# Side-chain substitutions in a minibinder against phage protein U

The target was phage protein U from Hyphomicrobiales.

Target sequence: MTLMAFGPVAFEVYPLNPQTTDRATEAGFVEKQVIGRRPPLEFVGDGPEEFNISARLFPAKFGGMSSLAVLDAIRASGVPHILIRGDGVPLGWFCLVQVREKSTYLDPAGVGQIIDVDVSMKRADAPGAQGYVAALMRLL

Starting binder sequence: NLSKEIVEEFEKLIKKLKKFFEKEQKYYEKSFGDEEGKSIAYYYRLAQKYFIKFLEEDLLKELKQ

The two are predicted to dock like this:
Amino acid sequence: MTLMAFGPVAFEVYPLNPQTTDRATEAGFVEKQVIGRRPPLEFVGDGPEEFNISARLFPAKFGGMSSLAVLDAIRASGVPHILIRGDGVPLGWFCLVQVREKSTYLDPAGVGQIIDVDVSMKRADAPGAQGYVAALMRLL
Amino acid sequence: NLSKEIVEEFEKLIKKLKKFFEKEQKYYEKSFGDEEGKSIAYYYRLAQKYFIKFLEEDLLKELKQ
């Protein structure tokens, strides 16, 4: 399972295949080795414009909001956030287009929920730094 | 002086984010309660730490220009 961060929200990304042949083919962030001599992370013109990710959200409180509520606020704001792989590699800036809740696992205490979601993102230009700081402060 | 105000707001943001990430690490350690929960908390801590590192190394430099 692959851990990722979209701005302040961390989540697990499911592989597209369930078993040993798993490969994230339409996750949009899964690039095989650089095609030819394409620079890393620099847009190549053929990098994915859209990412569709199946993910698991764990219970969290960011500014008093659950992870799902934070994602929905990010989607509604239209502000792009940075997508970072669990090893620290930034994959680029994305606007969140859709968050679709699939299933919910209630913990026995009923305090936290594990939520499986489908997330759609669109690659976007980096926001201005001052504006991005302000956007993060609004979520907190 | 405008850039100083913005940098101060950035530093306030970083402080709040660090508090959040520390709280989440404790949550996952407690919620799963074993070596699996500790592994998940460790992965989340790394991913969220890299977000702060990105902010401090990339965004802050832009703010100071």

All structures and binding effects described here were computed and would need to be confirmed by experiment.

## The second helix and the surrounding contacts

The interaction made by the binder's Phe51Leu/Leu63Ile mutant was predicted to keep the strength of the starting design, which remained the baseline. In the binder's second helix, Phe51 had lain against the target's Gly7, Pro8, Ile82, Ile84, Tyr132 and Leu136, whereas the smaller leucine reached only Gly7 and Pro8. Ile63 kept the target's Ala129 but lost Gln130. A new hydrogen bond from binder Tyr28 to the backbone of target Ala60 may have offset these losses.

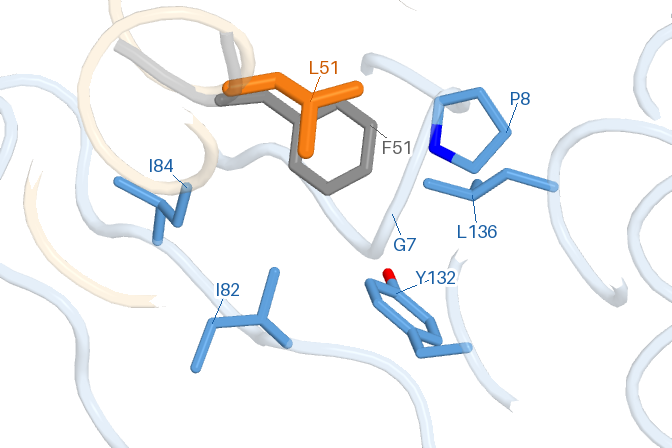
Phe51Leu beside target Gly7, Pro8, Ile82, Ile84, Tyr132 and Leu136, with the old side chain gray, the new one orange and target residues blue. Only one of the repeated predictions is pictured each time, with dashes for its possible hydrogen bonds; the text counts only contacts that most of the models share.

Following Tyr28Phe/Phe54Leu, predicted binding was greatly reduced, and the binder could not be placed reliably. Tyr28, in the first helix, had touched the target's Phe58 and hydrogen-bonded to the backbone of Pro59, while Phe54 had covered the target's Ile82, Ile84 and Trp93. Losing either the hydroxyl at 28 or the ring at 54 could have been responsible.

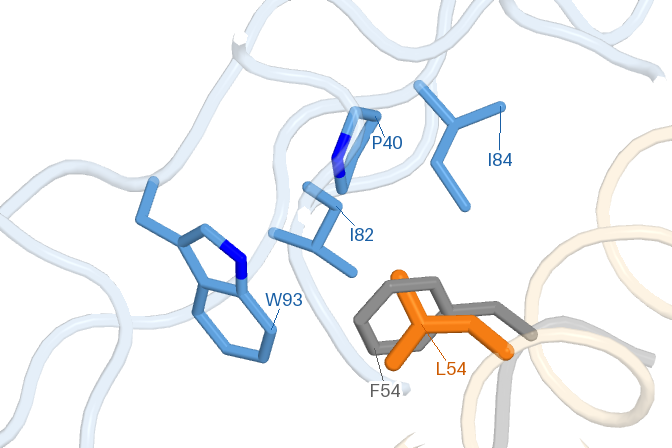
Phe54Leu with target Pro40, Ile82, Ile84 and Trp93.

With Ile6Glu in place, the binder was expected to hold the target as before, and the baseline was unchanged. Glutamate preserved this first-helix position's contact with the target's Gln130 and added a hydrogen bond to it. The site therefore seemed to accept a polar side chain without rewarding it.

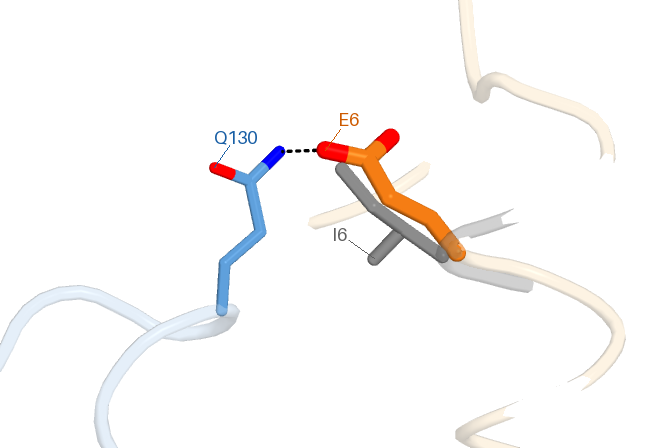
Ile6Glu beside target Gln130.

The computed effect of Phe20Leu/Phe54Asn on binding, judged against the baseline, was a large reduction, with no dependable binding geometry. Phe20 had rested against the target's Lys61 and Phe62. Asparagine at 54 offered a small polar amide to the hydrophobic surface around target Trp93, a plausible mismatch, although the two substitutions were not separated.

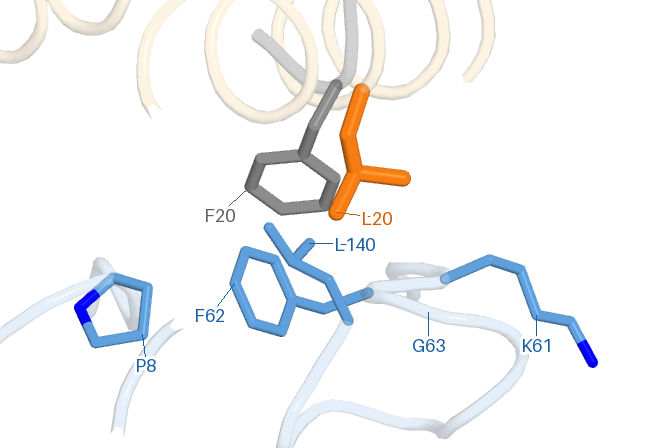
Phe20Leu, laid onto the earlier design's pose, with target Pro8, Lys61, Phe62, Gly63 and Leu140.

The modelled interaction of Tyr43Phe/Leu55Glu lost much of the baseline's strength, and its arrangement was uncertain. Tyr43 had touched the target's Leu3, and Leu55 its Tyr132 and Leu136. Phenylalanine removed only a hydroxyl, so the charge introduced at a nonpolar contact by Glu55 seemed the likelier cause.

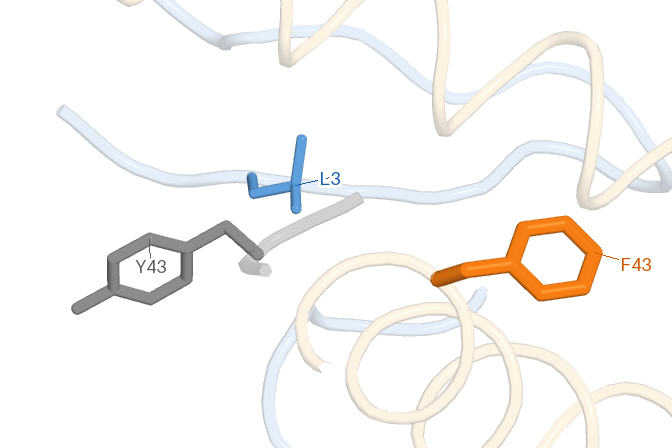
Tyr43Phe, laid onto the earlier design's pose, with target Leu3.

After Phe51Val/Glu62Tyr, predicted binding fell sharply, and no trustworthy complex emerged. Valine may have been too short for the site around target Pro8, even though leucine had been tolerated. Alternatively, a bulky tyrosine may have fitted poorly where Glu62 had met the target's Ala129.

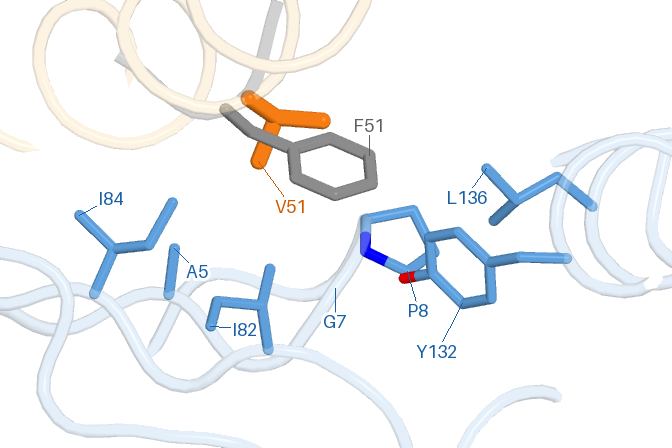
Phe51Val, laid onto the earlier design's pose, with target Ala5, Gly7, Pro8, Ile82, Ile84, Tyr132 and Leu136.

Carrying Phe54Glu alone, the binder was predicted to bind far more loosely, again without a reliable placement. A carboxylate is costly to remove from water, and the target's Ile82, Ile84 and Trp93 probably offered little in return. Together with the leucine and asparagine mutants, this suggested that the site favored a large aromatic side chain.

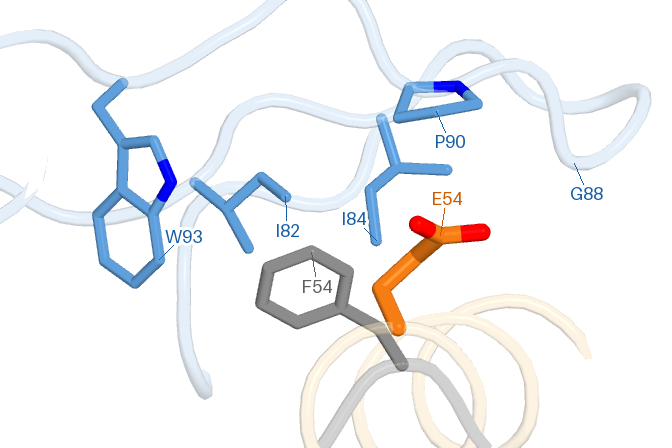
Phe54Glu with target Ile82, Ile84, Gly88, Pro90 and Trp93.

The effect of Ile6Lys/Leu55Ile on predicted binding was neutral, leaving the baseline in place. Lysine, like glutamate, hydrogen-bonded to the target's Gln130, so either charge appeared acceptable there. Ile55 stayed against target Tyr132 but lost Leu136. Elsewhere, binder Tyr27 took over from Tyr28 in hydrogen-bonding to the backbone of target Pro59.

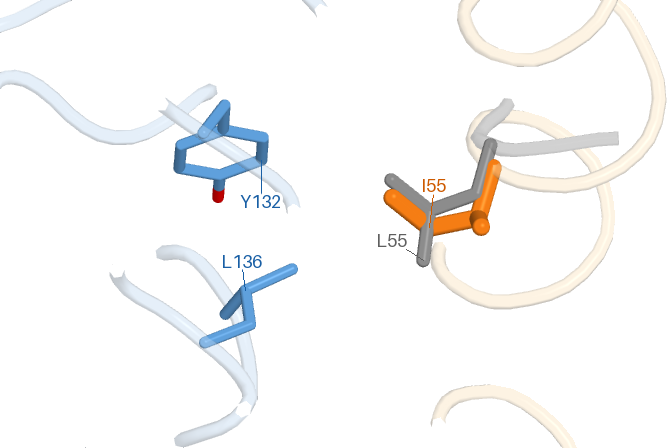
Leu55Ile with target Tyr132 and Leu136.

The Phe20Ile/Phe51Tyr mutant retained the baseline's computed strength and was not carried forward. Ile20 exchanged the target's Lys61 and Phe62 for Leu140, showing that a ring was not essential at this position. Tyr51 kept target Gly7, Pro8 and Ile82, lost Ile84 and Leu136, and formed a hydrogen bond to Tyr132 that may have compensated.

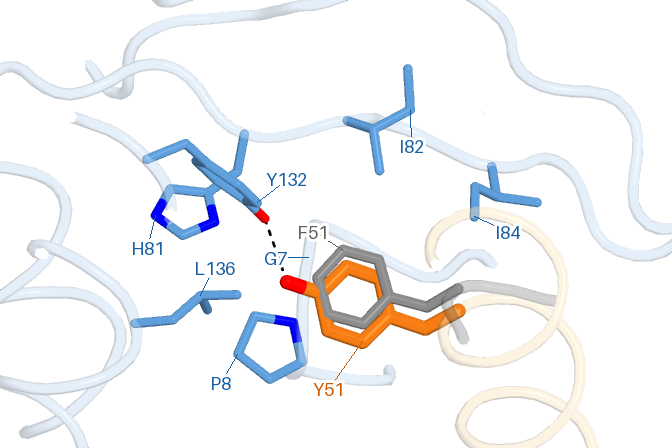
Phe51Tyr with target Gly7, Pro8, His81, Ile82, Ile84, Tyr132 and Leu136.

## The first helix and the target's loops

Following Phe10Glu/Phe21His, predicted binding was essentially unaltered, and the baseline stood. The original phenylalanines had only grazed the target, at Val133 and Pro8 respectively. Glu10 settled against Val133, and His21 hydrogen-bonded to the backbone of Pro8. Such marginal positions may have had little hydrophobic contact to lose.

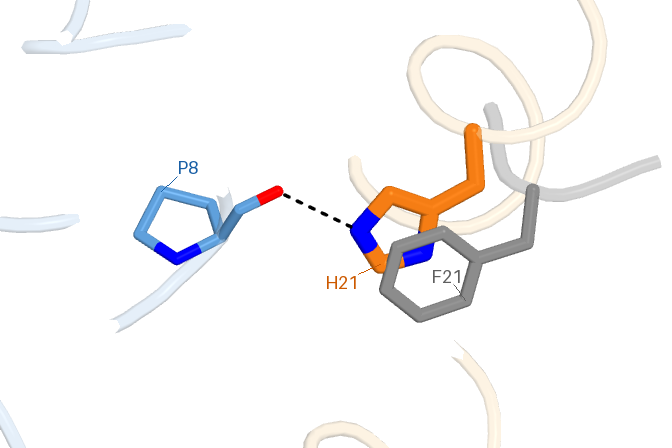
Phe21His beside target Pro8.

Once Glu24Asn was introduced, the binder was predicted to hold the target more tightly, and this mutant became the baseline. Asparagine kept the contact with target Ala60 and added a hydrogen bond to the backbone of Lys61. A short, neutral amide, which can donate hydrogen bonds as a carboxylate cannot, probably suited this loop better. Binder Phe32 also gained the target's Pro108 and Ile114, while binder Leu17 lost Phe62.

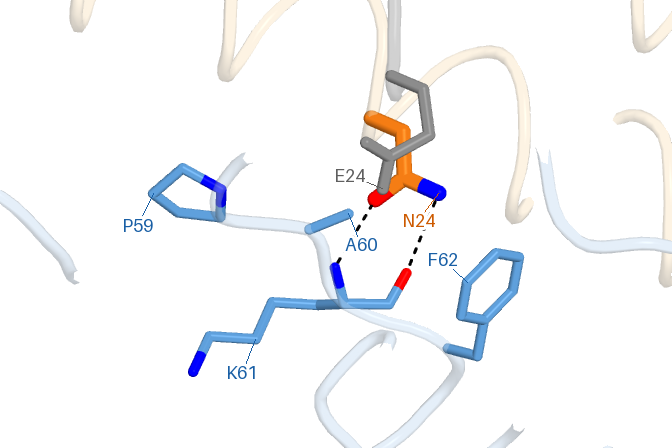
Glu24Asn with target Pro59, Ala60, Lys61 and Phe62.

Judged against the new baseline, the modelled effect of Leu2Lys/Leu55Phe was a large reduction in binding, with the binder's position left unresolved. Leu2 had made only a glancing contact with target Gln130, so crowding by Phe55 against target Tyr132 and Leu136 was the more plausible explanation. A medium-sized aliphatic residue would fit the results for both this mutant and the earlier Glu55 and Ile55 mutants, though none isolated the position.

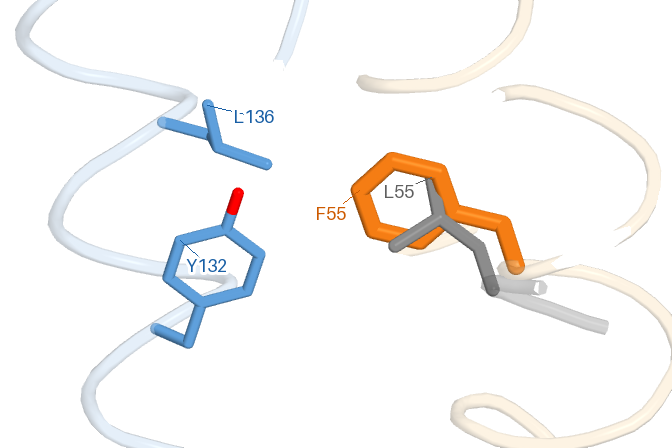
Leu55Phe with target Tyr132 and Leu136.

The predicted interaction of Phe21Tyr matched the baseline's strength, and the substitution was not kept. In the baseline, Phe21 lay against the target's Pro8 and Phe62. Tyrosine retained Phe62 and hydrogen-bonded to the backbone of Pro8. As with histidine, that bond brought no evident gain, perhaps because it merely replaced one made to water.

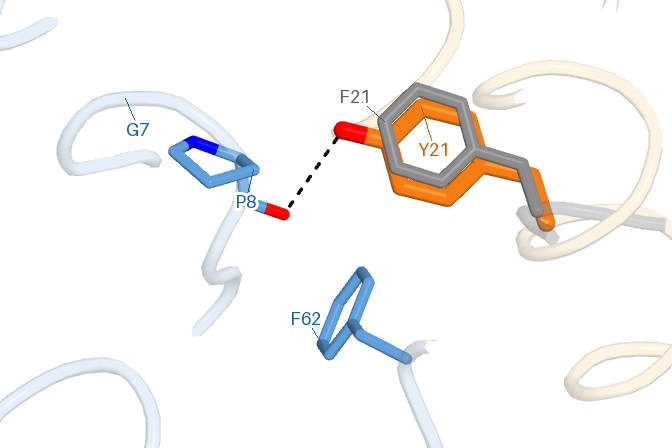
Phe21Tyr with target Gly7, Pro8 and Phe62.

After Leu13Arg/Asn24Lys, computed binding was much reduced, and the binder shifted on the target. Leu13 had nestled against the target's Val133, Leu136 and Met137. Arginine lost the first two, instead touching Met137 and Leu140 and hydrogen-bonding to the Met137 backbone. Lys24 made no stable contact, forfeiting the bond to target Lys61, and binder Tyr28 and Phe32 left target Phe58. Either substitution could have driven the loss.

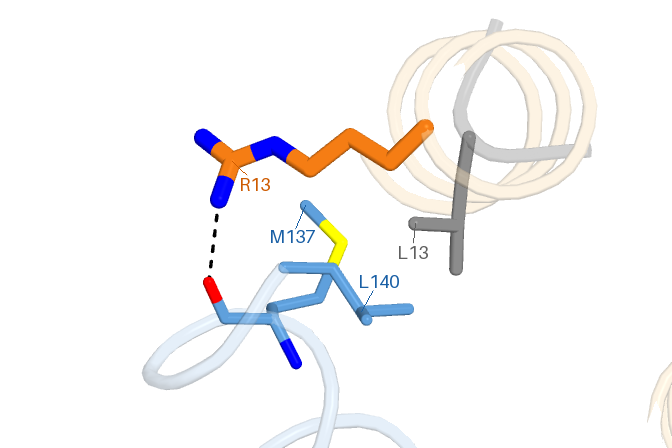
Leu13Arg with target Met137 and Leu140, the old binder laid onto the new pose.

## The target's strands, adjoining loops and C-terminal helix

With Tyr43Arg/Leu59Ile, the binder was expected to bind more tightly, and both substitutions joined Asn24 in the baseline. Arg43 kept the contact with target Leu3, reached Phe58 and formed a salt bridge with Glu12, consistent with a long nonpolar stem carrying a complementary charge. Ile59 added target Trp93 to the existing contacts with Ala129 and Tyr132, and binder Phe54 gained target Pro90. The gain could not be assigned to either substitution alone.

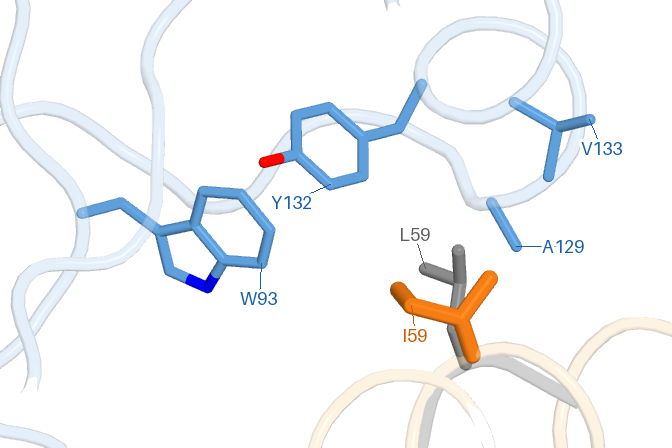
Leu59Ile with target Trp93, Ala129, Tyr132 and Val133.

The predicted effect of Gly37Glu was a large reduction in binding from this baseline. Gly37, in the second helix, had made no lasting contact with the target, whereas glutamate brought a negative charge close to the target's Asp107. Repulsion was the likely cause, and may also explain why binder Phe32 lost Asp107 and Arg43 lost target Phe58.

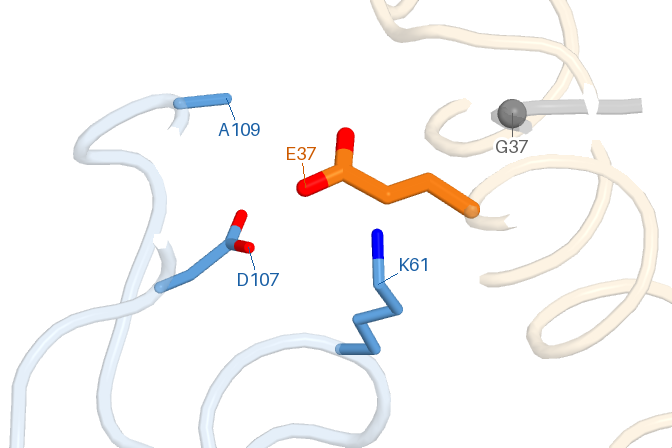
Gly37Glu with target Lys61, Asp107 and Ala109, the old binder laid onto the new pose.

The interaction computed for Phe20Gln/Tyr50Gln was far weaker than the baseline's. Phe20 had by then been resting on the target's Phe62, Gly63 and Leu140, but glutamine found no stable partner. Tyr50 had lain along the target's Gly86–Asp87–Gly88 loop, whereas Gln50 touched only Ile84 and Gly88. Flexible polar chains were probably poor replacements for these broad rings, although their separate costs were unknown.

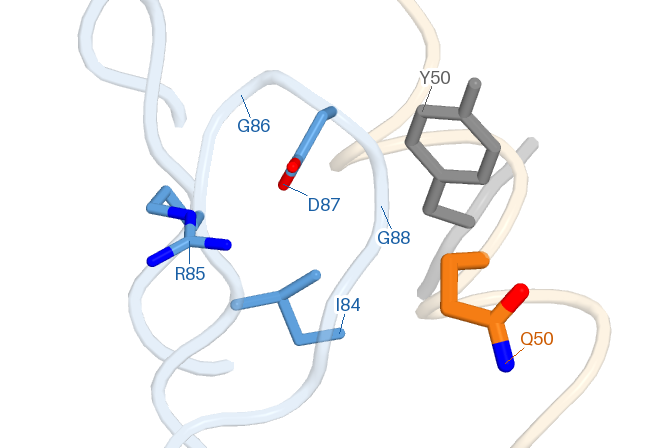
Tyr50Gln with target Ile84, Arg85, Gly86, Asp87 and Gly88.

Following Leu13Met, predicted binding was reduced relative to the baseline. Methionine kept the target's Leu136 and Met137 but, like arginine, lost Val133, which binder Phe10 now touched. Binder Arg43 also lost target Phe58, and Phe54 lost target Pro90. Hydrophobicity alone was apparently insufficient, and leucine's branched shape may have fitted this helical surface better.

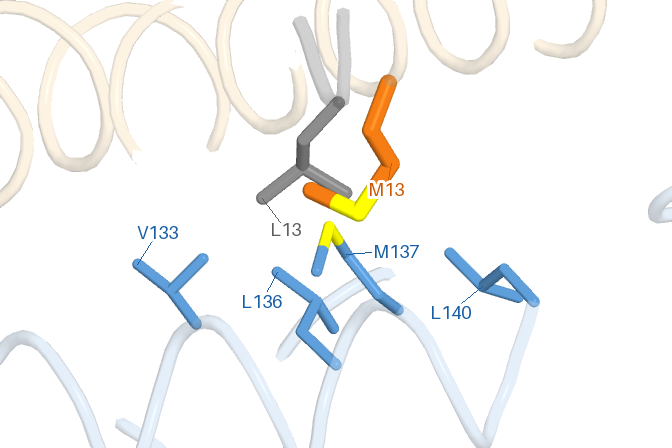
Leu13Met with target Val133, Leu136, Met137 and Leu140.

## The interface as a whole

The best design was Glu24Asn/Tyr43Arg/Leu59Ile. It was predicted to bind far better than the starting design, through a confidently modelled interface.

Final binder sequence: NLSKEIVEEFEKLIKKLKKFFEKNQKYYEKSFGDEEGKSIAYRYRLAQKYFIKFLEEDILKELKQ

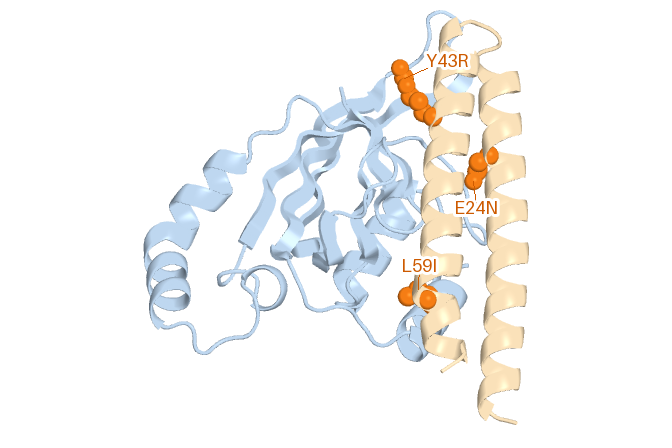
The final complex, with the target pale blue, the binder pale orange and the side chains that differ from the start shown as orange spheres.

The predictions favored a largely hydrophobic interface, with phenylalanine at binder position 54 over target Ile82, Ile84 and Trp93, and leucine at 13 against target Val133, Leu136 and Met137. Less directly, mutants with paired substitutions pointed to phenylalanine, tyrosine or leucine at binder position 51, leucine or isoleucine at 55, a hydrophobic residue at 20, and retention of the tyrosines at 28 and 50.

Among the polar contacts, the models favored binder Asn24 bonding to the backbone of target Lys61, and binder Arg43 pairing with target Glu12, the latter tested only together with Ile59. Binder positions 6, 10 and 21 tolerated polar residues without benefit. The predictions argued against charge or smaller side chains at 54, unbranched replacements at 13, charge or extra bulk at 55, and an acidic residue at 37, near the target's Asp107.